An aspartate lay at the heart of this site, in an acidic helical patch beside a β-strand. The target was a bacterial DUF3303 domain-containing protein, and the binder was a nanobody.

Target sequence: MLFVVLCNAKGGTSKERTERRMTWKAPEGTKLIGEYWLTNEYPNVVQIIEADNVQLMLNAISDWDDFFDISIYPAITAEEGMKNIQEMMK

Starting nanobody sequence: QVQLQESGGGLVQPGGSLRLSCAASGSIFSISGSGWYRQVPGKERELVATIRLGDKTHFADSARGRFTISRGNAKNTVYLQMNNLKPEDTAVYYCWSTTLLLRRRSTWGQGTQVTVSS

This is the structural model for those sequences.
């Protein structure tokens, strides 16, 4: 399953967030597909994560609950979306 | 919906101790992260201590070695034990809590005053 993760940093945590990120690894059963650090005020980080189930996603993001307010959105790729549309047109 | 109530603040002499409590009520089954920030008037809030899923903790440099953070029974209360208090620890202390959900659910308390003065 694919997920888009939006992270809004809590104030005063820039050093701590960076230090933890340097050693953090995505948990077993998850795969970090992409991670983008935005120069915007919010969201500060966008991650694209593939995970076997929702519970693994919830566990993976819990490592960051103290530094970020986090929103998780189930997603599909544009390619998958286009394929689904083509199937509907048959 | 989660509601937070802080307690345990007050006036203490330098070198003294205080224990802050943050009691959560409402939809508390999925609380995953909790902690404490503090604010001196005219300054931004700063992180003090956090506790997250699996009882993993983090402390700001100013708190490390002097403060401890723990959860109570039933995991609906978070405690901040503050030892060897200094005048620079004087601030309003806010607890926060978040839920283990797909959407942001951070809630903040209204704050409790801690004053350290001789």
């Amino acid at each position: 399953m694919l997920f888009v993760v939006l992270c809004n940093a809590k104030g005063g945590t820039s050093k701590e967030r960076t230090e933890r990120r340097m050693t953090w690894k995505a948990p077993e059963g998850t795969k970090l597909i992409g991670e983008y650090w935005l120069t915007n005020e919010y969201p500060n980080v966008v991650q694209i994560i593939e995970a076997d189930n929702v519970q693994l996603m919830l566990n993976a993001i819990s490592d960051w609950d103290d530094f970020f307010d986090i929103s998780i959105y189930p997603a599909i790729t544009a390619e998958e979306g286009m394929k689904n549309i083509q199937e509907m047109m048959k | 919906q989660v509601q937070l109530q802080e307690s345990g603040g007050g006036l203490v002499q330098p070198g003294g101790s205080l224990r802050l409590s943050c009691a959560a009520s409402g939809s508390i089954f999925s609380i995953s992260g909790s902690g404490w920030y503090r604010q001196v008037p005219g300054k931004e809030r700063e992180l003090v201590a956090t506790i997250r899923l699996g009882d993993k903790t983090h402390f700001a440099d100013s708190a490390r070695g002097r403060f401890t953070i723990s959860r109570g029974n039933a995991k609906n209360t978070v405690y901040l034990q503050m030892n060897n208090l200094k005048p620079e620890d004087t601030a309003v202390y806010y607890c926060w809590s978040t839920t283990l959900l797909l959407r942001r659910r951070s809630t903040w308390g209204q704050g409790t005053q801690v004053t350290v003065s001789s």

Residues are numbered sequentially along each chain, not by an antibody convention. All structures and effects on binding described here were predicted by computation, and none was measured in a laboratory.

That aspartate, target D66, met nanobody T50 and R52 in the binding loop CDR2 and W96 in CDR3. Farther along CDR3, L102 and R104 formed backbone hydrogen bonds with the target's strand. Each mutant was compared with the parent, the best design so far, and its swaps were carried forward only if it became the new parent.

## Mutant 1

The L53→F/L100→M/L102→R mutant's predicted grip on the target was about the same as the parent's. In CDR2, F53 rested against target S62 as leucine had. In CDR3, position 100 gave up only a glancing contact, and R102 kept both the packing and the backbone hydrogen bond with target I72, a bond that needs no particular side chain. Nanobody T98 lost contact with target D65. The starting design remained the parent.

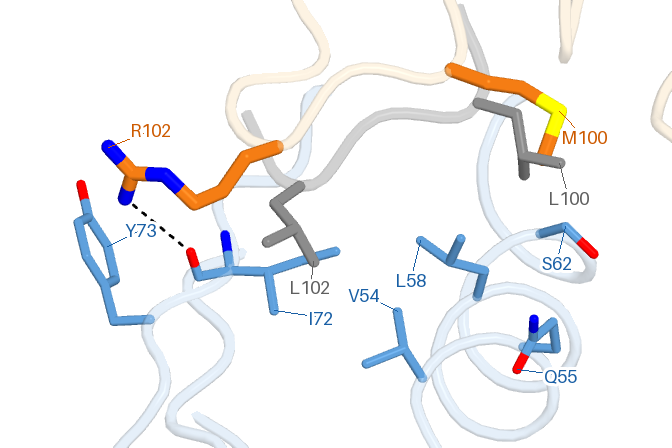
L102→R and L100→M are shown near target L58, S62 and I72, with old side chains in gray, new ones in orange and target residues in blue. Throughout, dashed lines are the polar contacts of just the one model drawn; the text counts only contacts that most of the models share.

## Mutant 2

From what the model said, R103→H/R105→I likely enhanced binding greatly. Both CDR3 arginines had made little or no contact. Now H103 hydrogen-bonded to target S71, I105 lay against target D69, and the intervening R104 reached target L58. Isoleucine favors an extended backbone and may have steadied this segment along the strand, although neither swap was tested alone. Despite losing a salt bridge from nanobody D61 to target K15 and the T98 contact with target D65, this mutant became the parent.

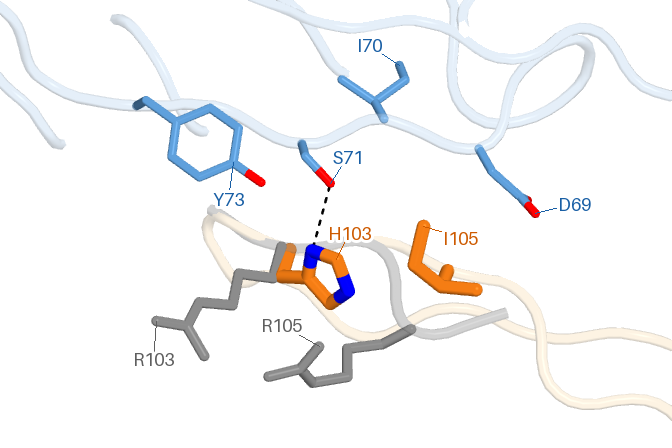
R103→H and R105→I are shown beside target D69, S71 and Y73.

## Mutant 3

In this model, L101→T/H103→R/I105→R appeared to leave the nanobody worse at binding. T101 grazed target L58 as leucine had, while R103 traded histidine's hydrogen bond for packing against target S71 and Y73 and a bond to the I72 backbone. R105, however, only brushed target D69, and CDR2 lost packing against target D63 and E16. Opposite charge evidently did not guarantee a salt bridge at 105, where isoleucine seemed the closer fit.

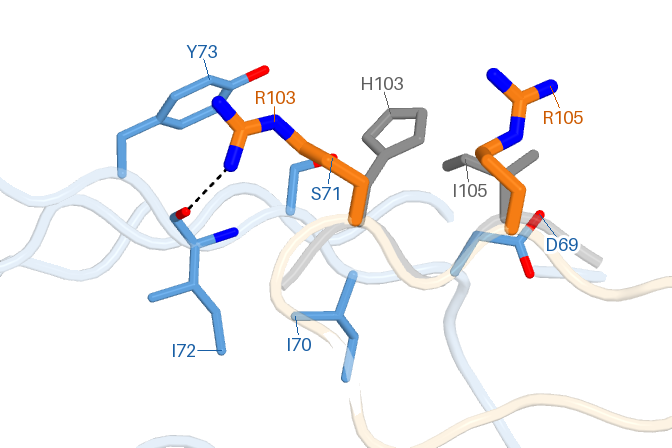
H103→R and I105→R are shown along target residues D69 to Y73.

## Mutant 4

The H58→T/W96→L mutant's computed grip was far looser than the parent's. No reliable binding arrangement emerged. In the parent, H58 of CDR2 had lain against target E16 and F67, and W96 against target K10 and D66. Both swaps replaced a flat ring with a smaller branched group, which probably could not cover the same surface.

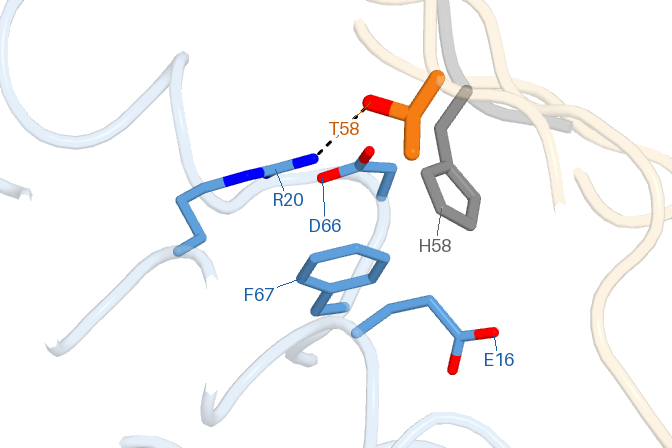
H58→T is shown with target E16, R20, D66 and F67.

## Mutant 5

According to the model, I105→E/S106→T likely diminished binding sharply. The complex could not be placed with confidence. Nanobody I105 had touched target D69, and S106 had hydrogen-bonded to target K10 and D69. Glutamate would bring a negative charge beside that aspartate, and threonine's extra methyl group might disturb the neighboring bonds.

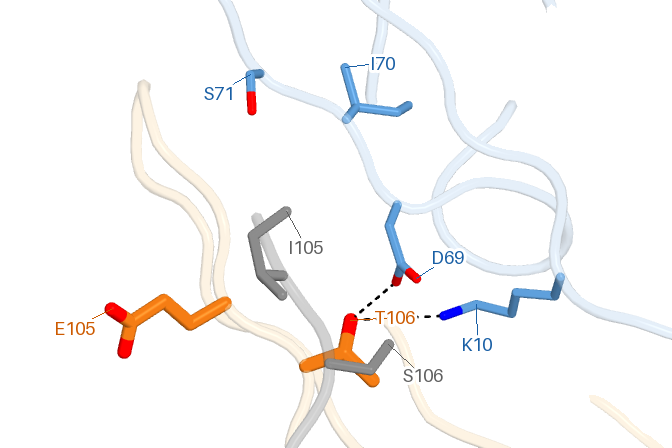
I105→E and S106→T are shown near target K10, D69 and S71.

## Mutant 6

In the prediction, G54→N/H103→R/I105→P left the nanobody much worse at binding. N54 gave CDR2 new hydrogen bonds to target S62 and D63, where glycine had made no lasting contact, but the nanobody shifted position. R103 lost touch with the target, P105 only skimmed target D69, and L102 lost its backbone bond to target I72. Proline restricts the backbone and lacks an amide hydrogen, so it may have disrupted the strand pairing.

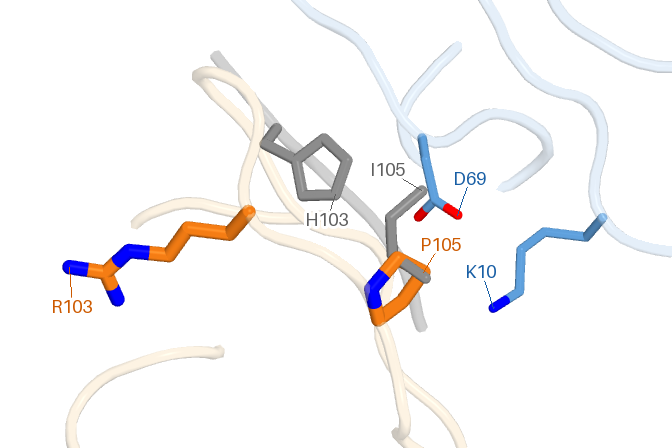
H103→R and I105→P are shown near target K10 and D69, with the old binder laid onto the new pose.

## Mutant 7

The H103→I/R104→W mutant's expected hold on the target was much weaker. The model found no convincing complex. Isoleucine could not repeat the hydrogen bond from nanobody H103 to target S71. R104 had lain against target L58, D65 and I70 and formed a salt bridge with D65, a combination of flexible reach and positive charge that tryptophan lacks.

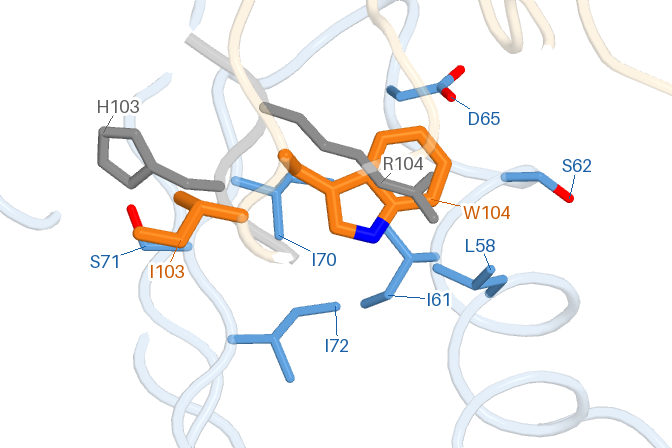
H103→I and R104→W are shown among target L58, D65, I70 and S71.

## Mutant 8

By the model's account, S32→N/G33→A/H103→R likely enhanced binding. In CDR1, N32 stayed at the fringe of target D65, whereas A33 settled against it, apparently using the methyl group that glycine lacked. R103 kept the hydrogen bond to target S71 and added packing there, although L102 and R104 lost their contacts with target L58. No swap could be credited alone, but arginine at 103 was evidently compatible with a better design. This mutant became the parent, retaining I105.

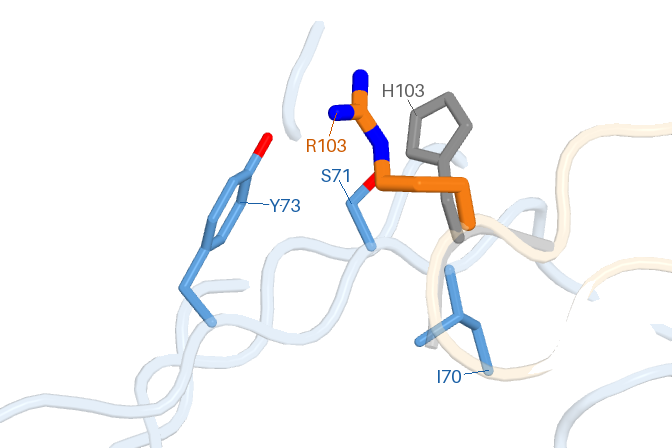
H103→R is shown beside target I70, S71 and Y73.

## Mutant 9

In this model, R52→K/L102→S appeared to leave the nanobody far worse at binding. Its position on the target became uncertain. Nanobody R52 had formed a salt bridge with target D66 and a hydrogen bond to the backbone of target D63. Lysine kept the charge but lacked the broad guanidinium group that can serve several partners at once. Serine also offered little to replace L102's packing against target I72.

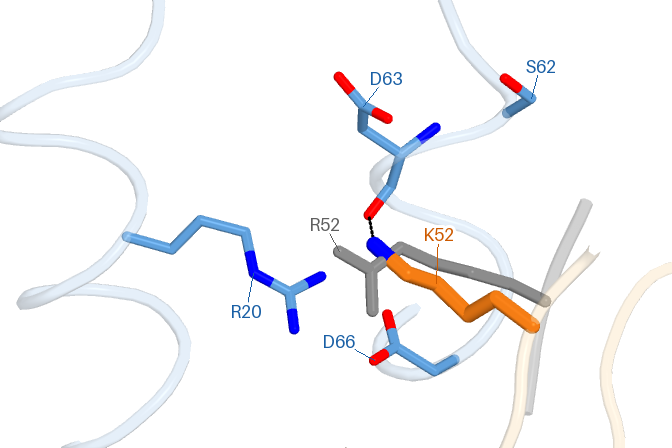
R52→K is shown with target R20, D63 and D66.

## Mutant 10

The N32→T/H58→K mutant's modelled grip was far looser than before. Position 32 remained marginal to target D65, though its neighbor A33 lost contact there. Whereas nanobody H58 had rested on target E16 and F67, K58 lay against target R20. Losing the ring and bringing two positive charges together offered a plausible explanation, and new framework contacts near target G12 did not compensate.

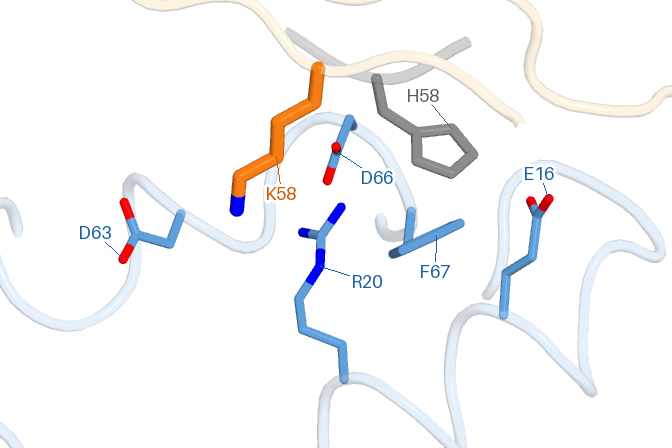
H58→K is shown with target E16, R20 and F67.

## Mutant 11

From what the model said, N32→Q/R52→Q/L102→D likely weakened binding greatly. No dependable complex was obtained. Nanobody N32 had contributed little contact, so the other swaps were the likelier causes. Glutamine could not reproduce R52's salt bridge to target D66, and aspartate would put a short, charged group against hydrophobic target I72.

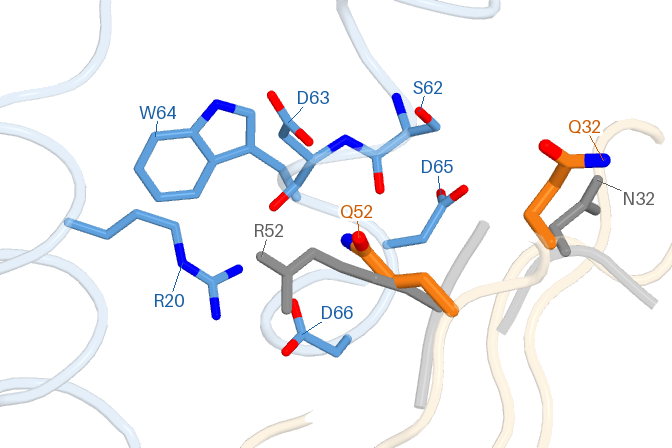
N32→Q and R52→Q are shown near target D63, D65 and D66, with the mutant laid onto the earlier design's pose.

## Mutant 12

As modelled, W96→K/L101→V left the nanobody much less able to bind. It found no well-defined seat on the target. Lysine at 96 might have suited target D66, but it removed the broad ring and brought a like charge toward target K10. Valine also shortened the side chain with which the parent's L101 now reached target L58.

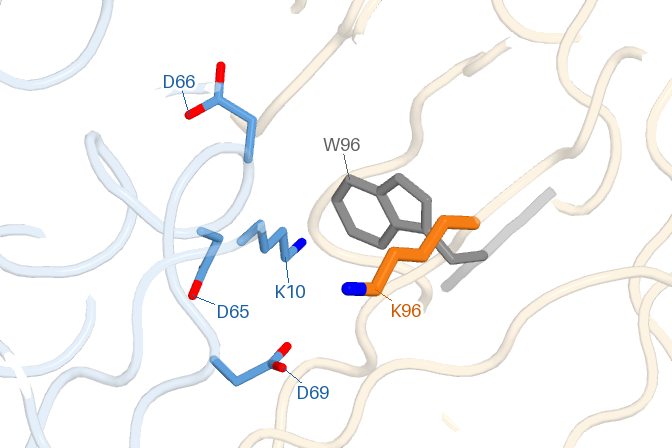
W96→K is shown with target K10, D65, D66 and D69.

## Mutant 13

The T50→I/K56→Y mutant's predicted grip was much looser than the parent's. The bound arrangement was unresolved. Both swaps removed polar partners from CDR2: isoleucine lacked the hydroxyl with which T50 bonded to target D66, and tyrosine lacked the charge for K56's salt bridge to target D63. Covering carboxylates without such partners was probably costly.

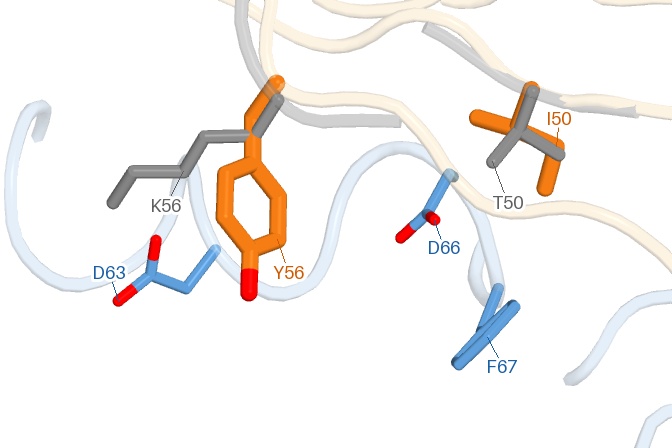
T50→I and K56→Y are shown near target D63, D66 and F67, with the mutant laid onto the earlier design's pose.

## Mutant 14

The model indicated that L101→T/I105→E/S106→T likely diminished binding severely. T101 lost contact with target L58, and E105 with target D69. T106 preserved the side-chain hydrogen bonds to target K10 and D69, though its backbone bond to D69 disappeared. Since the hydroxyl still worked, lost packing and repulsion between the acids seemed likelier causes, here and perhaps in mutant 5.

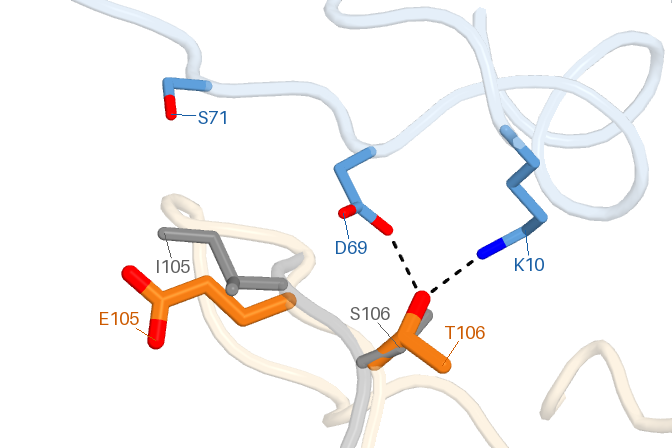
I105→E and S106→T are shown beside target K10, D69 and S71.

## Mutant 15

In this model, L53→N/L102→H appeared to make the nanobody a poorer binder. Yet N53 stayed against target S62 and added a hydrogen bond, while H102 kept the packing and backbone bond with target I72. The contacts did not explain the decline.

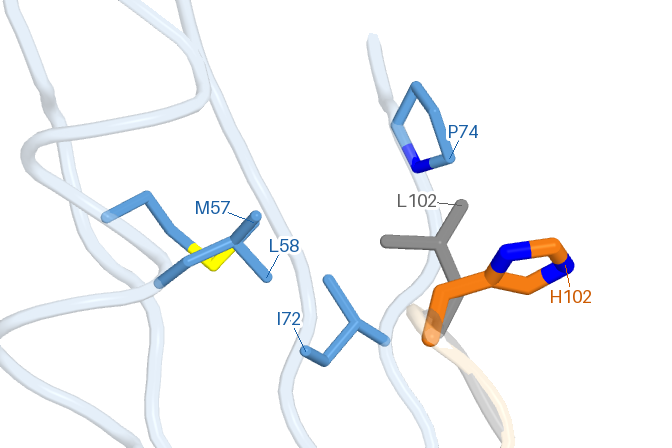
L102→H is shown with target M57, L58, I72 and P74.

## Mutant 16

The H58→K/L102→F mutant's computed hold was far weaker than before. No trustworthy placement was found. Lysine again removed the CDR2 ring that had met target E16 and F67, and may have been repelled by target R20 as suspected in mutant 10. Whether phenylalanine could replace leucine against target I72 therefore remained open.

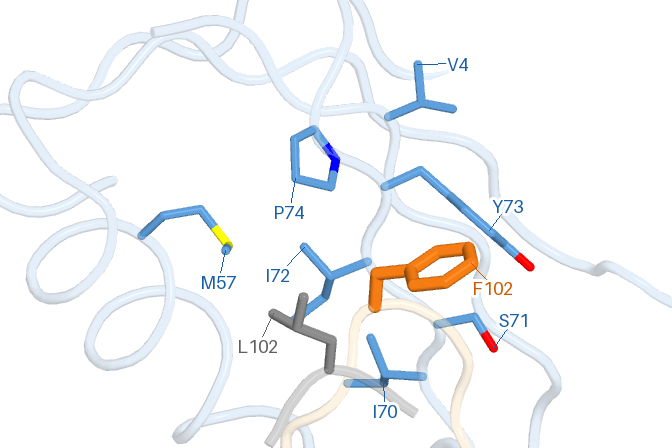
L102→F is shown near target M57, I72 and P74, with the mutant laid onto the earlier design's pose.

## Mutant 17

From what the model said, L102→W/R104→Y/I105→Y likely reduced binding drastically. The model settled on no clear complex. The original CDR3 residues had fitted against target I72, I70 and D69, respectively. Large rings may have crowded the paired backbones, and tyrosine could not supply R104's salt bridge to target D65.

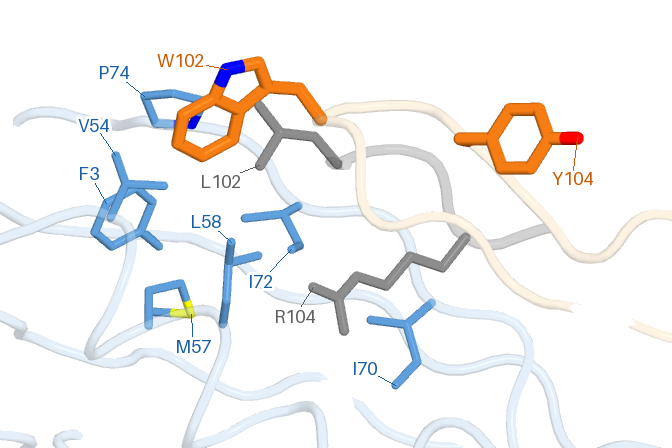
L102→W and R104→Y are shown among target M57, L58, I70 and I72.

## Mutant 18

In the prediction, T50→Y/K56→R left the nanobody far worse at binding. Its placement was again unreliable. Arginine retained the charge with which K56 had paired with target D63, casting more suspicion on position 50. Tyrosine has a hydroxyl, but probably held it too far out to repeat threonine's bond to target D66.

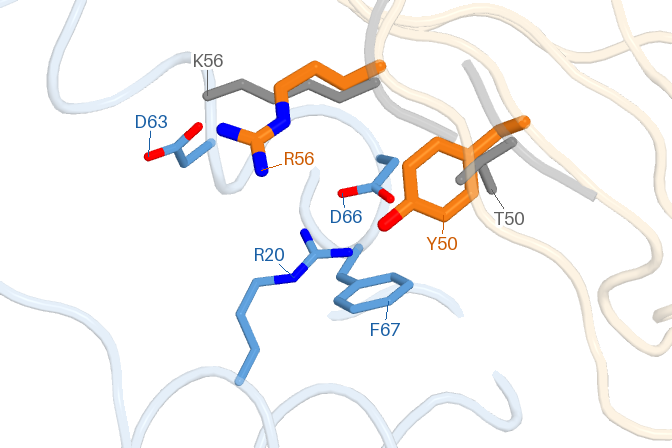
T50→Y and K56→R are shown near target D63, D66 and F67, with the mutant laid onto the earlier design's pose.

## Mutant 19

The K56→H/R104→Y mutant's expected grip was far looser than the parent's. No credible complex resulted. Histidine is mostly uncharged at neutral pH and tyrosine is neutral, so the salt bridges from nanobody K56 to target D63 and from R104 to target D65 were probably both forfeited.

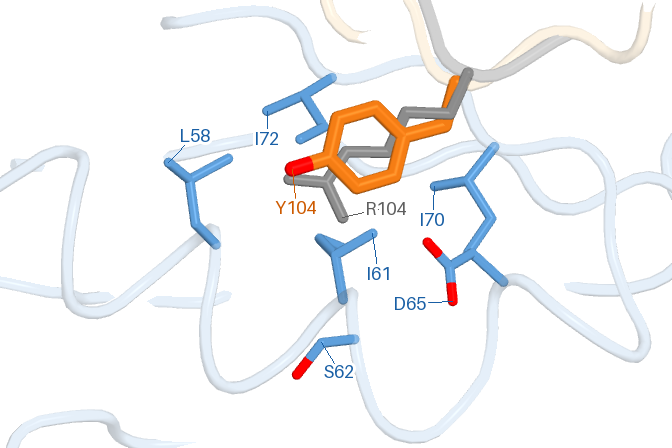
R104→Y is shown with target L58, D65, I70 and I72.

## What the predictions favored

The best design was mutant 8, which was predicted to bind far better than the starting nanobody, with moderate confidence in its interface. Because position 103 had returned to arginine, its net swaps were S32→N/G33→A/R105→I.

Final nanobody sequence: QVQLQESGGGLVQPGGSLRLSCAASGSIFSINASGWYRQVPGKERELVATIRLGDKTHFADSARGRFTISRGNAKNTVYLQMNNLKPEDTAVYYCWSTTLLLRRISTWGQGTQVTVSS

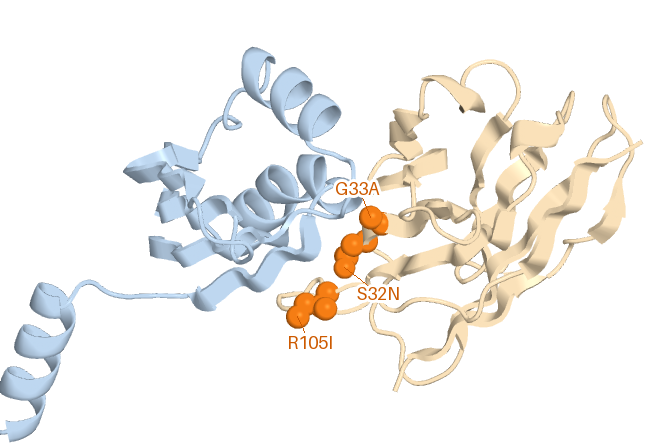
The whole final complex is shown with the target in pale blue, the nanobody in pale orange and the side chains that differ from the start as orange spheres.

Swaps always came in groups, so these preferences were inferences. At the target's acidic patch, the predictions favored a positive partner for each aspartate: nanobody K56 for D63, R104 for D65 and R52 for D66. They also favored a small hydroxyl side chain at nanobody position 50, alanine at 33, and the rings of H58 and W96, lying against target F67 and K10, respectively.

Along the target's strand, they favored backbone pairing through nanobody positions 102 and 104, isoleucine at 105 against target D69, and serine at 106 bonding to target K10 and D69. Leucines at 101 and 102 suited target L58 and I72, though arginine was tolerated at 102. Either histidine or arginine at 103 could bond to target S71.

The predictions argued against lysine at nanobody position 58 near target R20, glutamate or proline at 105, aromatic rings at 104, and removal of the charges facing the acidic patch. Extra hydrogen bonds at 53 or 54 brought no evident benefit, and the favored designs kept both the salt bridges and the strand pairing intact.